Shaping a minibinder against a fungal gamma-glutamylcyclotransferase

A surface that mixes charged side chains with oily and aromatic ones poses a chemical problem: a binder must cover the nonpolar parts without burying charges that have no partner. Such is this site, formed from helices, strands and loops of a putative gamma-glutamylcyclotransferase from Sordariales.

The target, possibly one domain of the protein: MPTNYLLEREEPKPDVYEPVYYFFYGTLMKPDILKGVLRLQTEPILRPANVYGYELTNWGQYKALIDGKPGVALAGCAYLVESLDHEYRLAKYETGAYTLKPCNIYFTDNPDGREDEEPTPGETFKYAGDAVALKEGRFDRVLWELQMGTRLPPAWGRGDEGGKTK

The starting binder, a helical protein of 88 residues: NMSVEERLLEEFEEFLEEAEEAKNAEELAEVREELAEFLEEMLEEAEEEGEDDDLLDMIEFAIYQARRDSKSKLILAIKFIIDFLEKR

Predicted starting complex, target first:
């Protein structure tokens, strides 16, 4: 064993960021939006993918990812995040309205058109509030922000008024 | 009588030392659990005190980072957060 035995048992020093996939299902699937949020120099590459066990619902102009039936696919896309600064910018964009959750990402951009057989670990933004209350409630930004003690994501993609975007 | 922000910075410097000194997965898990519990308390307090959105966003981000598996990811996240707090 050479003098680098520490490197073999534990992650090397200095600490190195490991890129992580984020699954998107709303406005961040739009390359121009994602590029602006992360302040990228080049167009981001978003890969089509599925996640399972989630349901997507609309609430006003927002899409909310909530728990769904097992085995049901939800289509979206994933982006490989390459820094903690970028992770922070995404979290800030989504605000406390969403919380990060681990998810299993199944890419669908394979040459044979089939979904990946094995998932890639990643993260997604899941609605942080009560899913039942969300489905039953009417949209009211001011009331929601007061009740939740946080803010909804900015409306800076205003051309995408609540569920009107493709 | 320390503010939320002052307590965050002081405790994050302590958590950095504890994370760096963790010798195995069990010690690291203890640091992560303590950090996560602290941050959830600070988030509630920051919300009650009406702290600005940037601080609330950072605390929410820190909670996610506190639950990460790897020692090196945790240390990187803590250093990022300390830098954020010091630049405010």
């Amino acid at each position: 064993m050479p003098t680098n035995y520490l490197l073999e048992r534990e992650e090397p020093k200095p600490d190195v960021y490991e890129p992580v996939y984020y699954f998107f299902y709303g406005t961040l699937m739009k390359p121009d939006i994602l590029k602006g949020v992360l302040r990228l120099q080049t167009e981001p590459i978003l890969r089509p993918a599925n996640v399972y066990g989630y349901e997507l619902t609309n609430w006003g102009q927002y899409k909310a990812l909530i728990d769904g039936k097992p085995g049901v696919a939800l289509a979206g896309c994933a982006y490989l995040v390459e820094s903690l600064d970028h992770e922070y910018r995404l979290a800030k964009y989504e605000t406390g309205a969403y919380t990060l959750k681990p998810c299993n990402i199944y890419f669908t951009d394979n040459p044979d058109g089939r979904e990946d057989e094995e998932p890639t670990p990643g993260e997604t933004f899941k609605y942080a509030g009560d899913a039942v209350a969300l489905k039953e409630g009417r949209f009211d930004r001011v009331l929601w922000e007061l009740q939740m003690g946080t803010r909804l994501p900015p409306a800076w993609g205003r051309g995408d008024e609540g569920g009107k975007t493709k | 009588n320390m503010s939320v922000e002052e307590r965050l910075l002081e405790e994050f410097e302590e958590f950095l030392e504890e994370a760096e000194e963790a010798k195995n997965a069990e010690e690291l898990a203890e640091v992560r659990e303590e950090l996560a519990e602290f941050l959830e308390e600070m988030l509630e307090e920051a919300e009650e005190e009406g702290e600005d959105d940037d601080l609330l966003d950072m605390i929410e981000f820190a909670i996610y980072q506190a639950r990460r598996d790897s020692k090196s990811k945790l240390i990187l996240a803590i250093k990022f957060i300390i830098d954020f707090l010091e630049k405010r």

All structures and binding effects here are computed estimates that only experiments could confirm. Each variant is compared with the parent sequence, meaning the best design so far, and every replacement is in the binder.

Problem: Is the variant with D to S at position 54 and K to T at position 73 a poorer binder than the parent sequence?

Solution: Yes, it is predicted to be far poorer, and no reliable complex emerges. In the parent, D54 on helix 3 forms a salt bridge with the target's K92, while K73 on helix 4 has no steady partner. Serine cannot supply that negative charge, a plausible cost, though either replacement could be responsible.

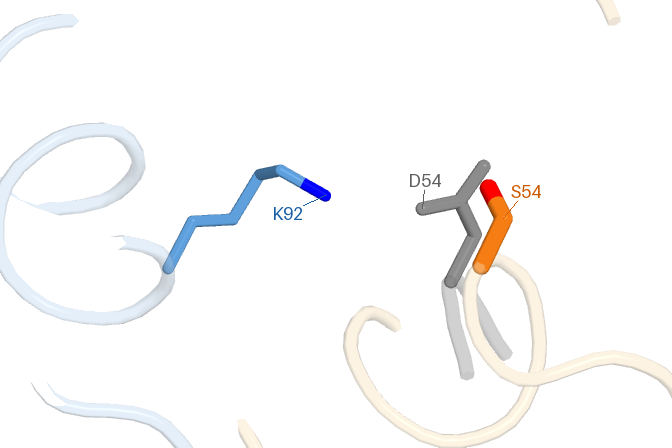
D to S at position 54 beside the target's K92, with the old side chain gray, the new one orange and target residues blue. In every panel, a dashed line is a polar contact in that particular model; a bond that most other predictions lack is treated as absent in the text.

Problem: Do S to R at position 72 and I to Y at position 75 make a better or a worse binder?

Solution: A much worse one, by prediction, with no trustworthy placement on the target. On helix 4, S72 only grazes the target's E11 and I75 makes no lasting contact, so these contacts do not explain the loss.

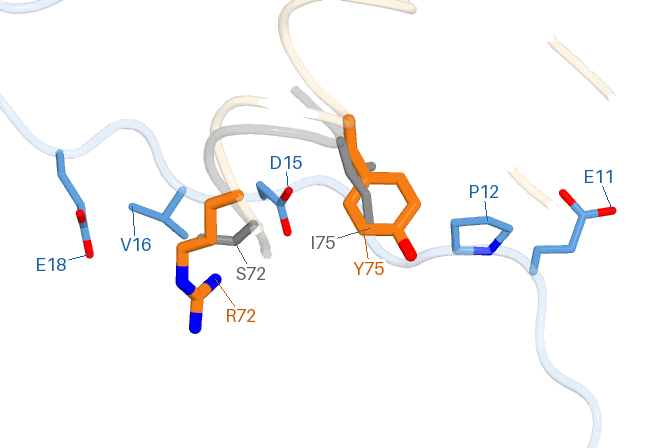
S to R at position 72 and I to Y at position 75, with the target's E11, P12, D15, V16 and E18.

Problem: How would D to Y at position 54 and Y to R at position 64 change engagement with the target?

Solution: They greatly weaken predicted engagement. The salt bridge to the target's K92 gives way to a tyrosine that merely brushes Y88 and K92. Position 64, also on helix 3, trades a faint touch on the target's L100 for faint touches on A91, T95, G96 and Y98. The binder's M58 also stops packing against the target's Y88. Glancing contacts seem a poor substitute for a charge pair and close packing.

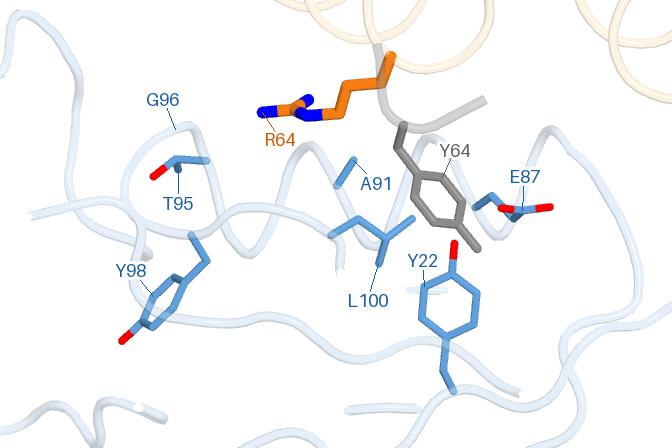
Y to R at position 64, with the target's A91, T95, G96, Y98 and L100.

Problem: Might K to F at position 73 and F to A at position 80 make this a weaker binder?

Solution: Yes, far weaker in the prediction, which finds no dependable pose. K73 has no stable contact to lose, but F80 on helix 4 rests against the target's L84, D85 and Y88. Alanine probably leaves that surface uncovered, although its effect is not isolated.

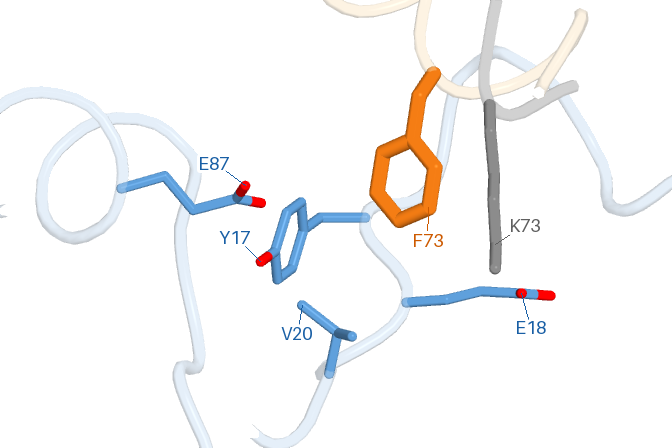
K to F at position 73, with the target's Y17, E18, V20 and E87.

Problem: Evaluate F to Q at position 61 with A to L at position 77: better, worse or equivalent?

Solution: Far worse, as computed, and the binding pose is uncertain. F61 on helix 3 lies against the target's E87 and Y88, and polar glutamine lacks its broad, flat face. A77 on helix 4 just reaches the target's L84, where leucine might be too bulky.

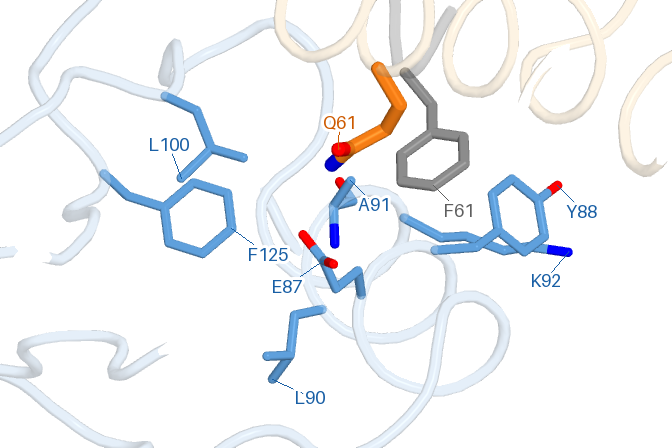
F to Q at position 61, laid onto the parent's pose, with the target's E87, Y88, A91 and K92.

Problem: Would you expect E to D at position 47 and L to M at position 76 to destabilise the complex?

Solution: No, predicted stability stays about the same. Position 47 on helix 2 loses a marginal contact with the target's G149. On helix 4, L76 packs against the target's D15, and flexible methionine extends this to V16, Y17 and L84. The wider contact brings the pair no net gain, so the parent is kept.

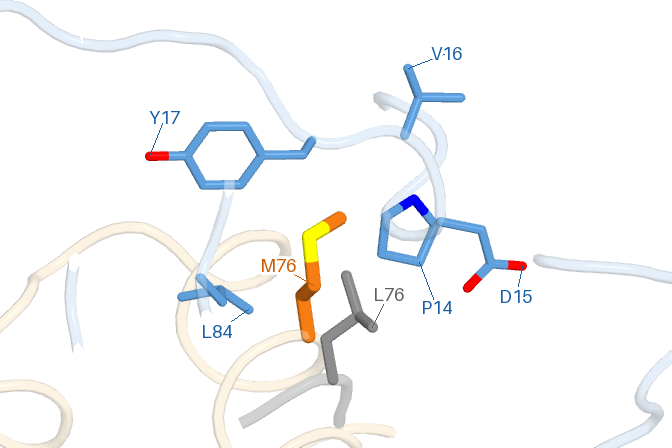
L to M at position 76, with the target's D15, V16, Y17 and L84.

Problem: Is the variant with D to S at position 54 and F to L at position 80 a poorer binder?

Solution: Yes, much poorer by prediction, with no credible docked structure. It removes both the charge facing the target's K92 and the ring against L84, D85 and Y88. Leucine is still hydrophobic, but may lack the shape to replace that ring.

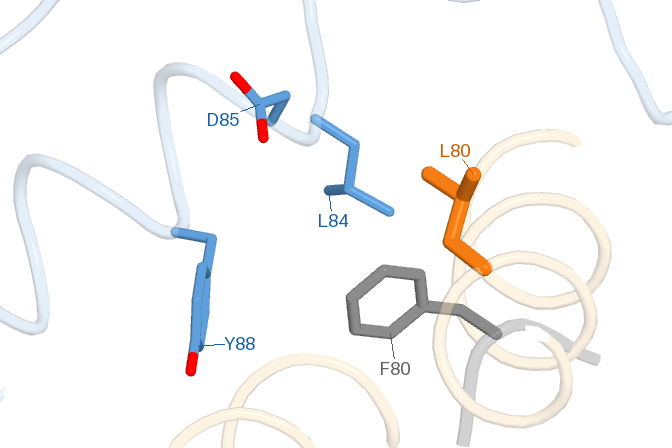
F to L at position 80, with the target's L84, D85 and Y88.

Problem: Could you assess whether F to Y at position 61 and S to H at position 72 improve or worsen the binder?

Solution: They are predicted to worsen it greatly, leaving its placement unresolved. Tyrosine keeps the ring that meets the target's E87 and Y88, but adds a hydroxyl that may not fit. Histidine enlarges a residue that scarcely meets the target's E11. Either could be the cause.

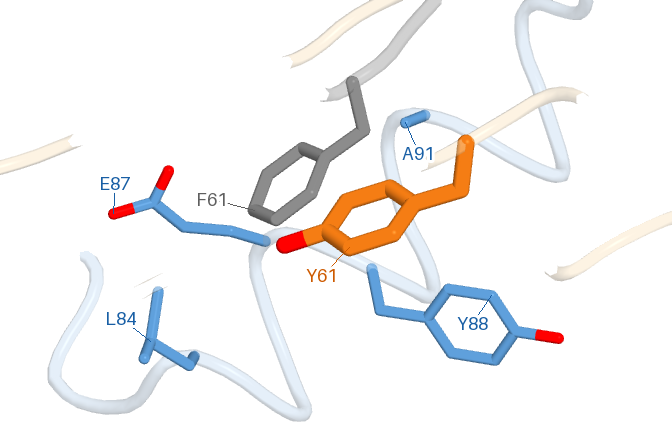
F to Y at position 61, with the target's L84, E87, Y88 and A91.

Problem: How would M to D at position 58 and F to W at position 80 affect engagement?

Solution: Modelled engagement falls sharply, and no convincing complex forms. Both original side chains press on the target's Y88. Aspartate puts a short, charged group in place of nonpolar packing on helix 3, and tryptophan may be too large for the space F80 fills.

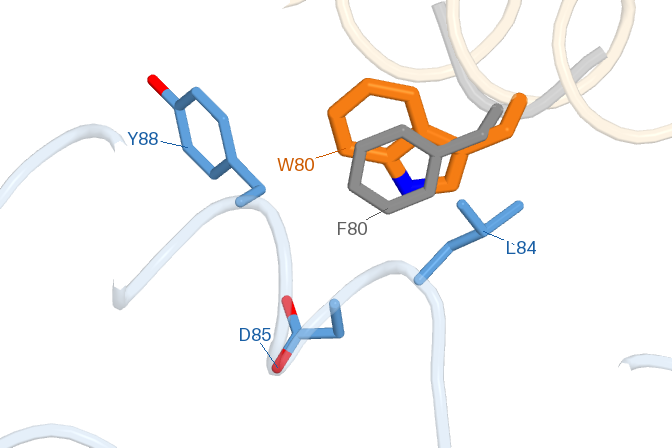
F to W at position 80, laid onto the parent's pose, with the target's L84, D85 and Y88.

Problem: I wonder whether F to A at position 61 and S to D at position 72 give a weaker binder.

Solution: Yes, far weaker as predicted, without a settled pose. Alanine strips away the ring that covers the target's E87 and Y88, while aspartate brings negative charge near the target's E11. Lost packing and repulsion are both possible reasons.

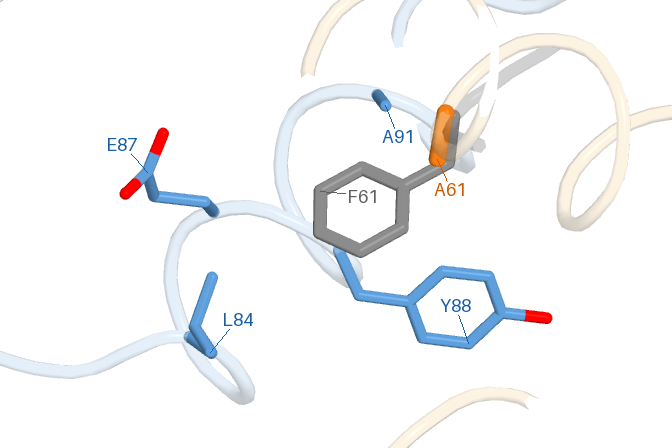
F to A at position 61, laid onto the parent's pose, with the target's L84, E87, Y88 and A91.

Problem: Evaluate E to R at position 60 with L to Q at position 76: better, worse or equivalent?

Solution: A better binder, by prediction. Glutamine keeps leucine's packing against the target's D15 and adds a hydrogen bond to the backbone of V16. On helix 3, E60 skims the target's G96, and arginine also skims G149 and T150. An amide suits exposed loop backbone, so the new bond may explain the gain, but arginine could contribute. Both replacements enter the parent sequence.

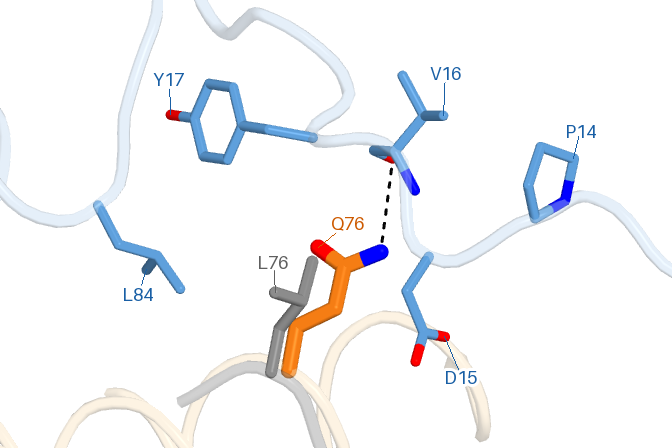
L to Q at position 76, with the target's P14, D15, V16, Y17 and L84.

Problem: Would you expect D to Y at position 54 and Q to Y at position 65 to destabilise the complex?

Solution: Yes, it is predicted to be severely destabilised, with no reliable arrangement. The target's K92 again loses its acidic partner. Q65 on helix 3 lightly touches the target's L84 and E87, and a rigid ring there might crowd the interface.

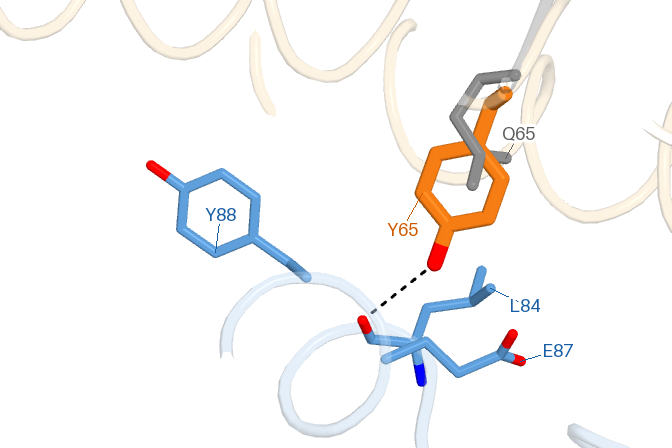
Q to Y at position 65, with the target's L84, E87 and Y88.

Problem: Is the variant with Q to L at position 76 and F to E at position 80 a poorer binder?

Solution: Yes, a far poorer one in the computation, which cannot place it with confidence. Leucine cannot make the side-chain hydrogen bond to the target's V16 backbone, but the starting design docks with leucine here. Suspicion therefore falls on glutamate, which replaces a ring with negative charge beside the target's L84, Y88 and acidic D85.

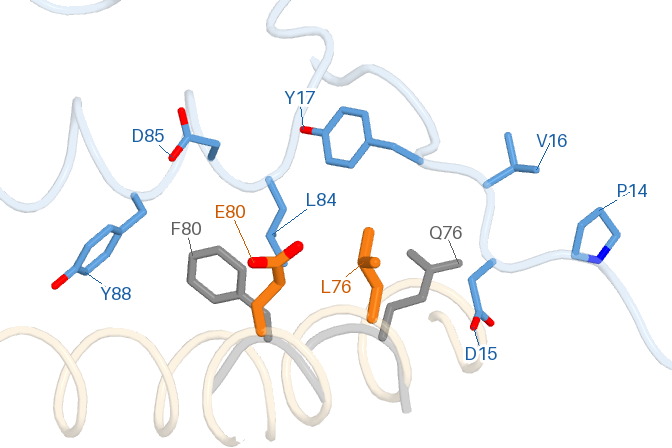
Q to L at position 76 and F to E at position 80, with the target's D15, V16, L84, D85 and Y88.

Problem: Do F to K at position 61 and F to Y at position 84 make a better or a worse binder?

Solution: A far worse one is predicted, and its pose is in doubt. The binder's F61 and F84, the latter on helix 4, both lean on the target's Y88. Lysine might in principle pair with the target's E87, but both replacements add polarity to what appears to be a nonpolar cluster.

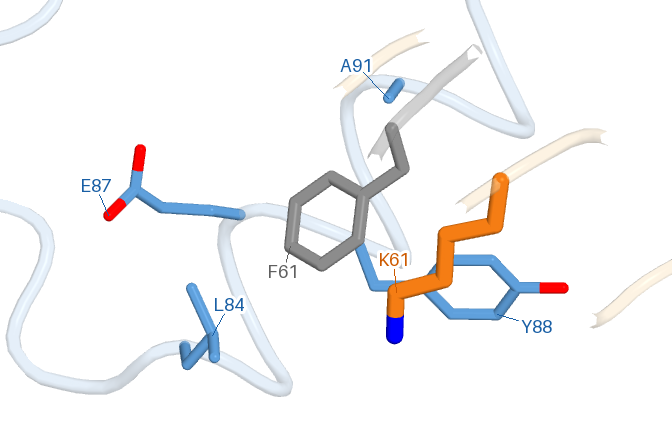
F to K at position 61, with the target's L84, E87, Y88 and A91.

Problem: How would Q to R at position 65 and F to L at position 80 change engagement?

Solution: Predicted engagement is much weaker, with no well-defined complex. Arginine replaces a glutamine at the fringe of the target's L84 and E87, while leucine removes the ring against L84, D85 and Y88. Both variants with leucine at position 80 fare badly, which suggests, without proving, that hydrophobicity alone is not enough there.

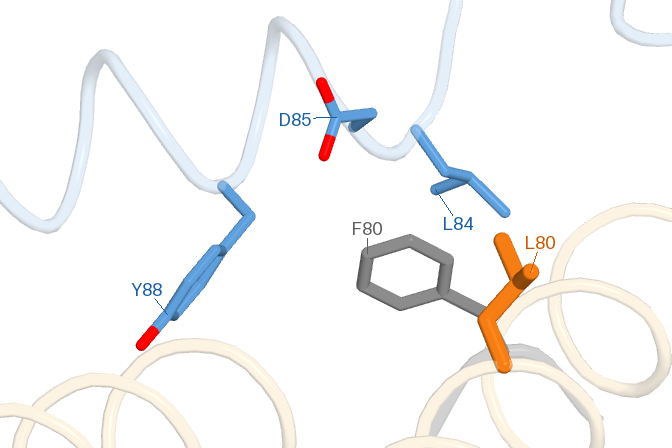
F to L at position 80, laid onto the parent's pose, with the target's L84, D85 and Y88.

Problem: Could you tell me if Y to M at position 64 and K to R at position 73 make a weaker binder?

Solution: Not weaker; it is predicted to be stronger. In the current parent, Y64 packs against the target's L100 and E123 and hydrogen-bonds to E123. Methionine instead settles against A91, L100 and F125, a nonpolar patch that plausibly suits it better than the arginine tried earlier. K73 only grazes the target's E18, whereas arginine packs against it, forms a salt bridge and hydrogen-bonds to its backbone.

The pose also shifts. The binder's R67 gains a hydrogen bond to the target's T99, and Q76 gains one to the backbone of P14. The binder's D53 loses its packing and salt bridge with the target's R151, and the binder's K79 loses its salt bridge with D15. Credit cannot be divided between the replacements, and both are kept.

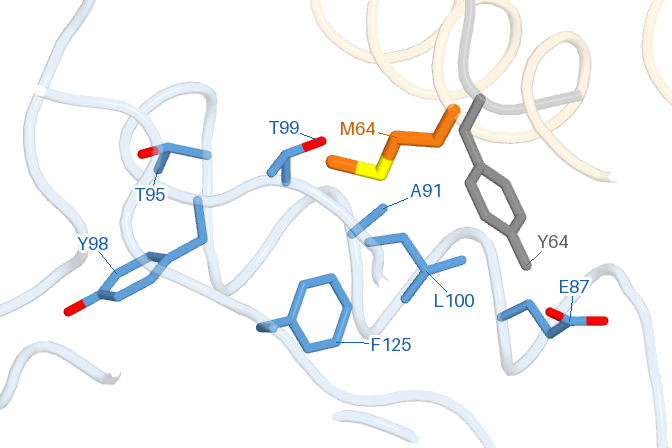
Y to M at position 64, with the target's A91, T99, L100 and F125.

This variant is the best overall, with a confidently modelled interface and predicted binding far better than at the start. It carries E to R at position 60, Y to M at position 64, K to R at position 73 and L to Q at position 76.

The final sequence: NMSVEERLLEEFEEFLEEAEEAKNAEELAEVREELAEFLEEMLEEAEEEGEDDDLLDMIRFAIMQARRDSKSRLIQAIKFIIDFLEKR

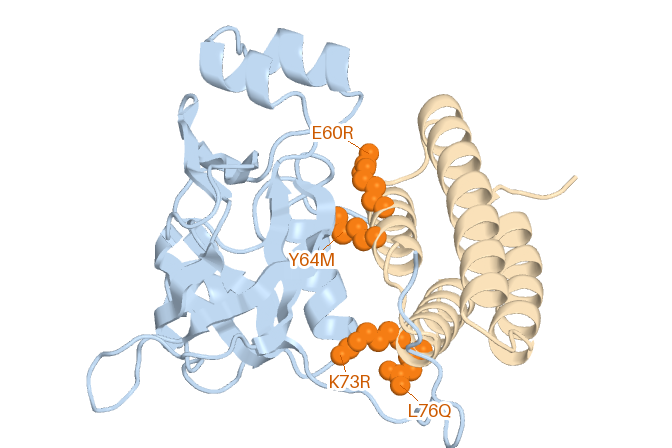
The whole final complex, with the target pale blue, the binder pale orange and side chains that differ from the start as orange spheres.

What does this target want from a binder? The predictions favor a nonpolar cluster around the target's Y88, made of the binder's M58, F61, F80 and F84, with flexible, hydrophobic M64 covering the target's A91, L100 and F125. Around these they favor matched polar groups: D54 pairing with the target's K92, R68 with E87 and E123, R73 with E18, R67 bonding to T99, and Q76 bonding to the backbone of P14 and V16.

They argue against removing the negative charge at position 54, replacing phenylalanine at 61 or 80 even with another aromatic residue, and adding polarity to the cluster. Every variant that changes S72 or Q65 also fares badly. Because all replacements come in pairs, each lesson about a single position remains an inference.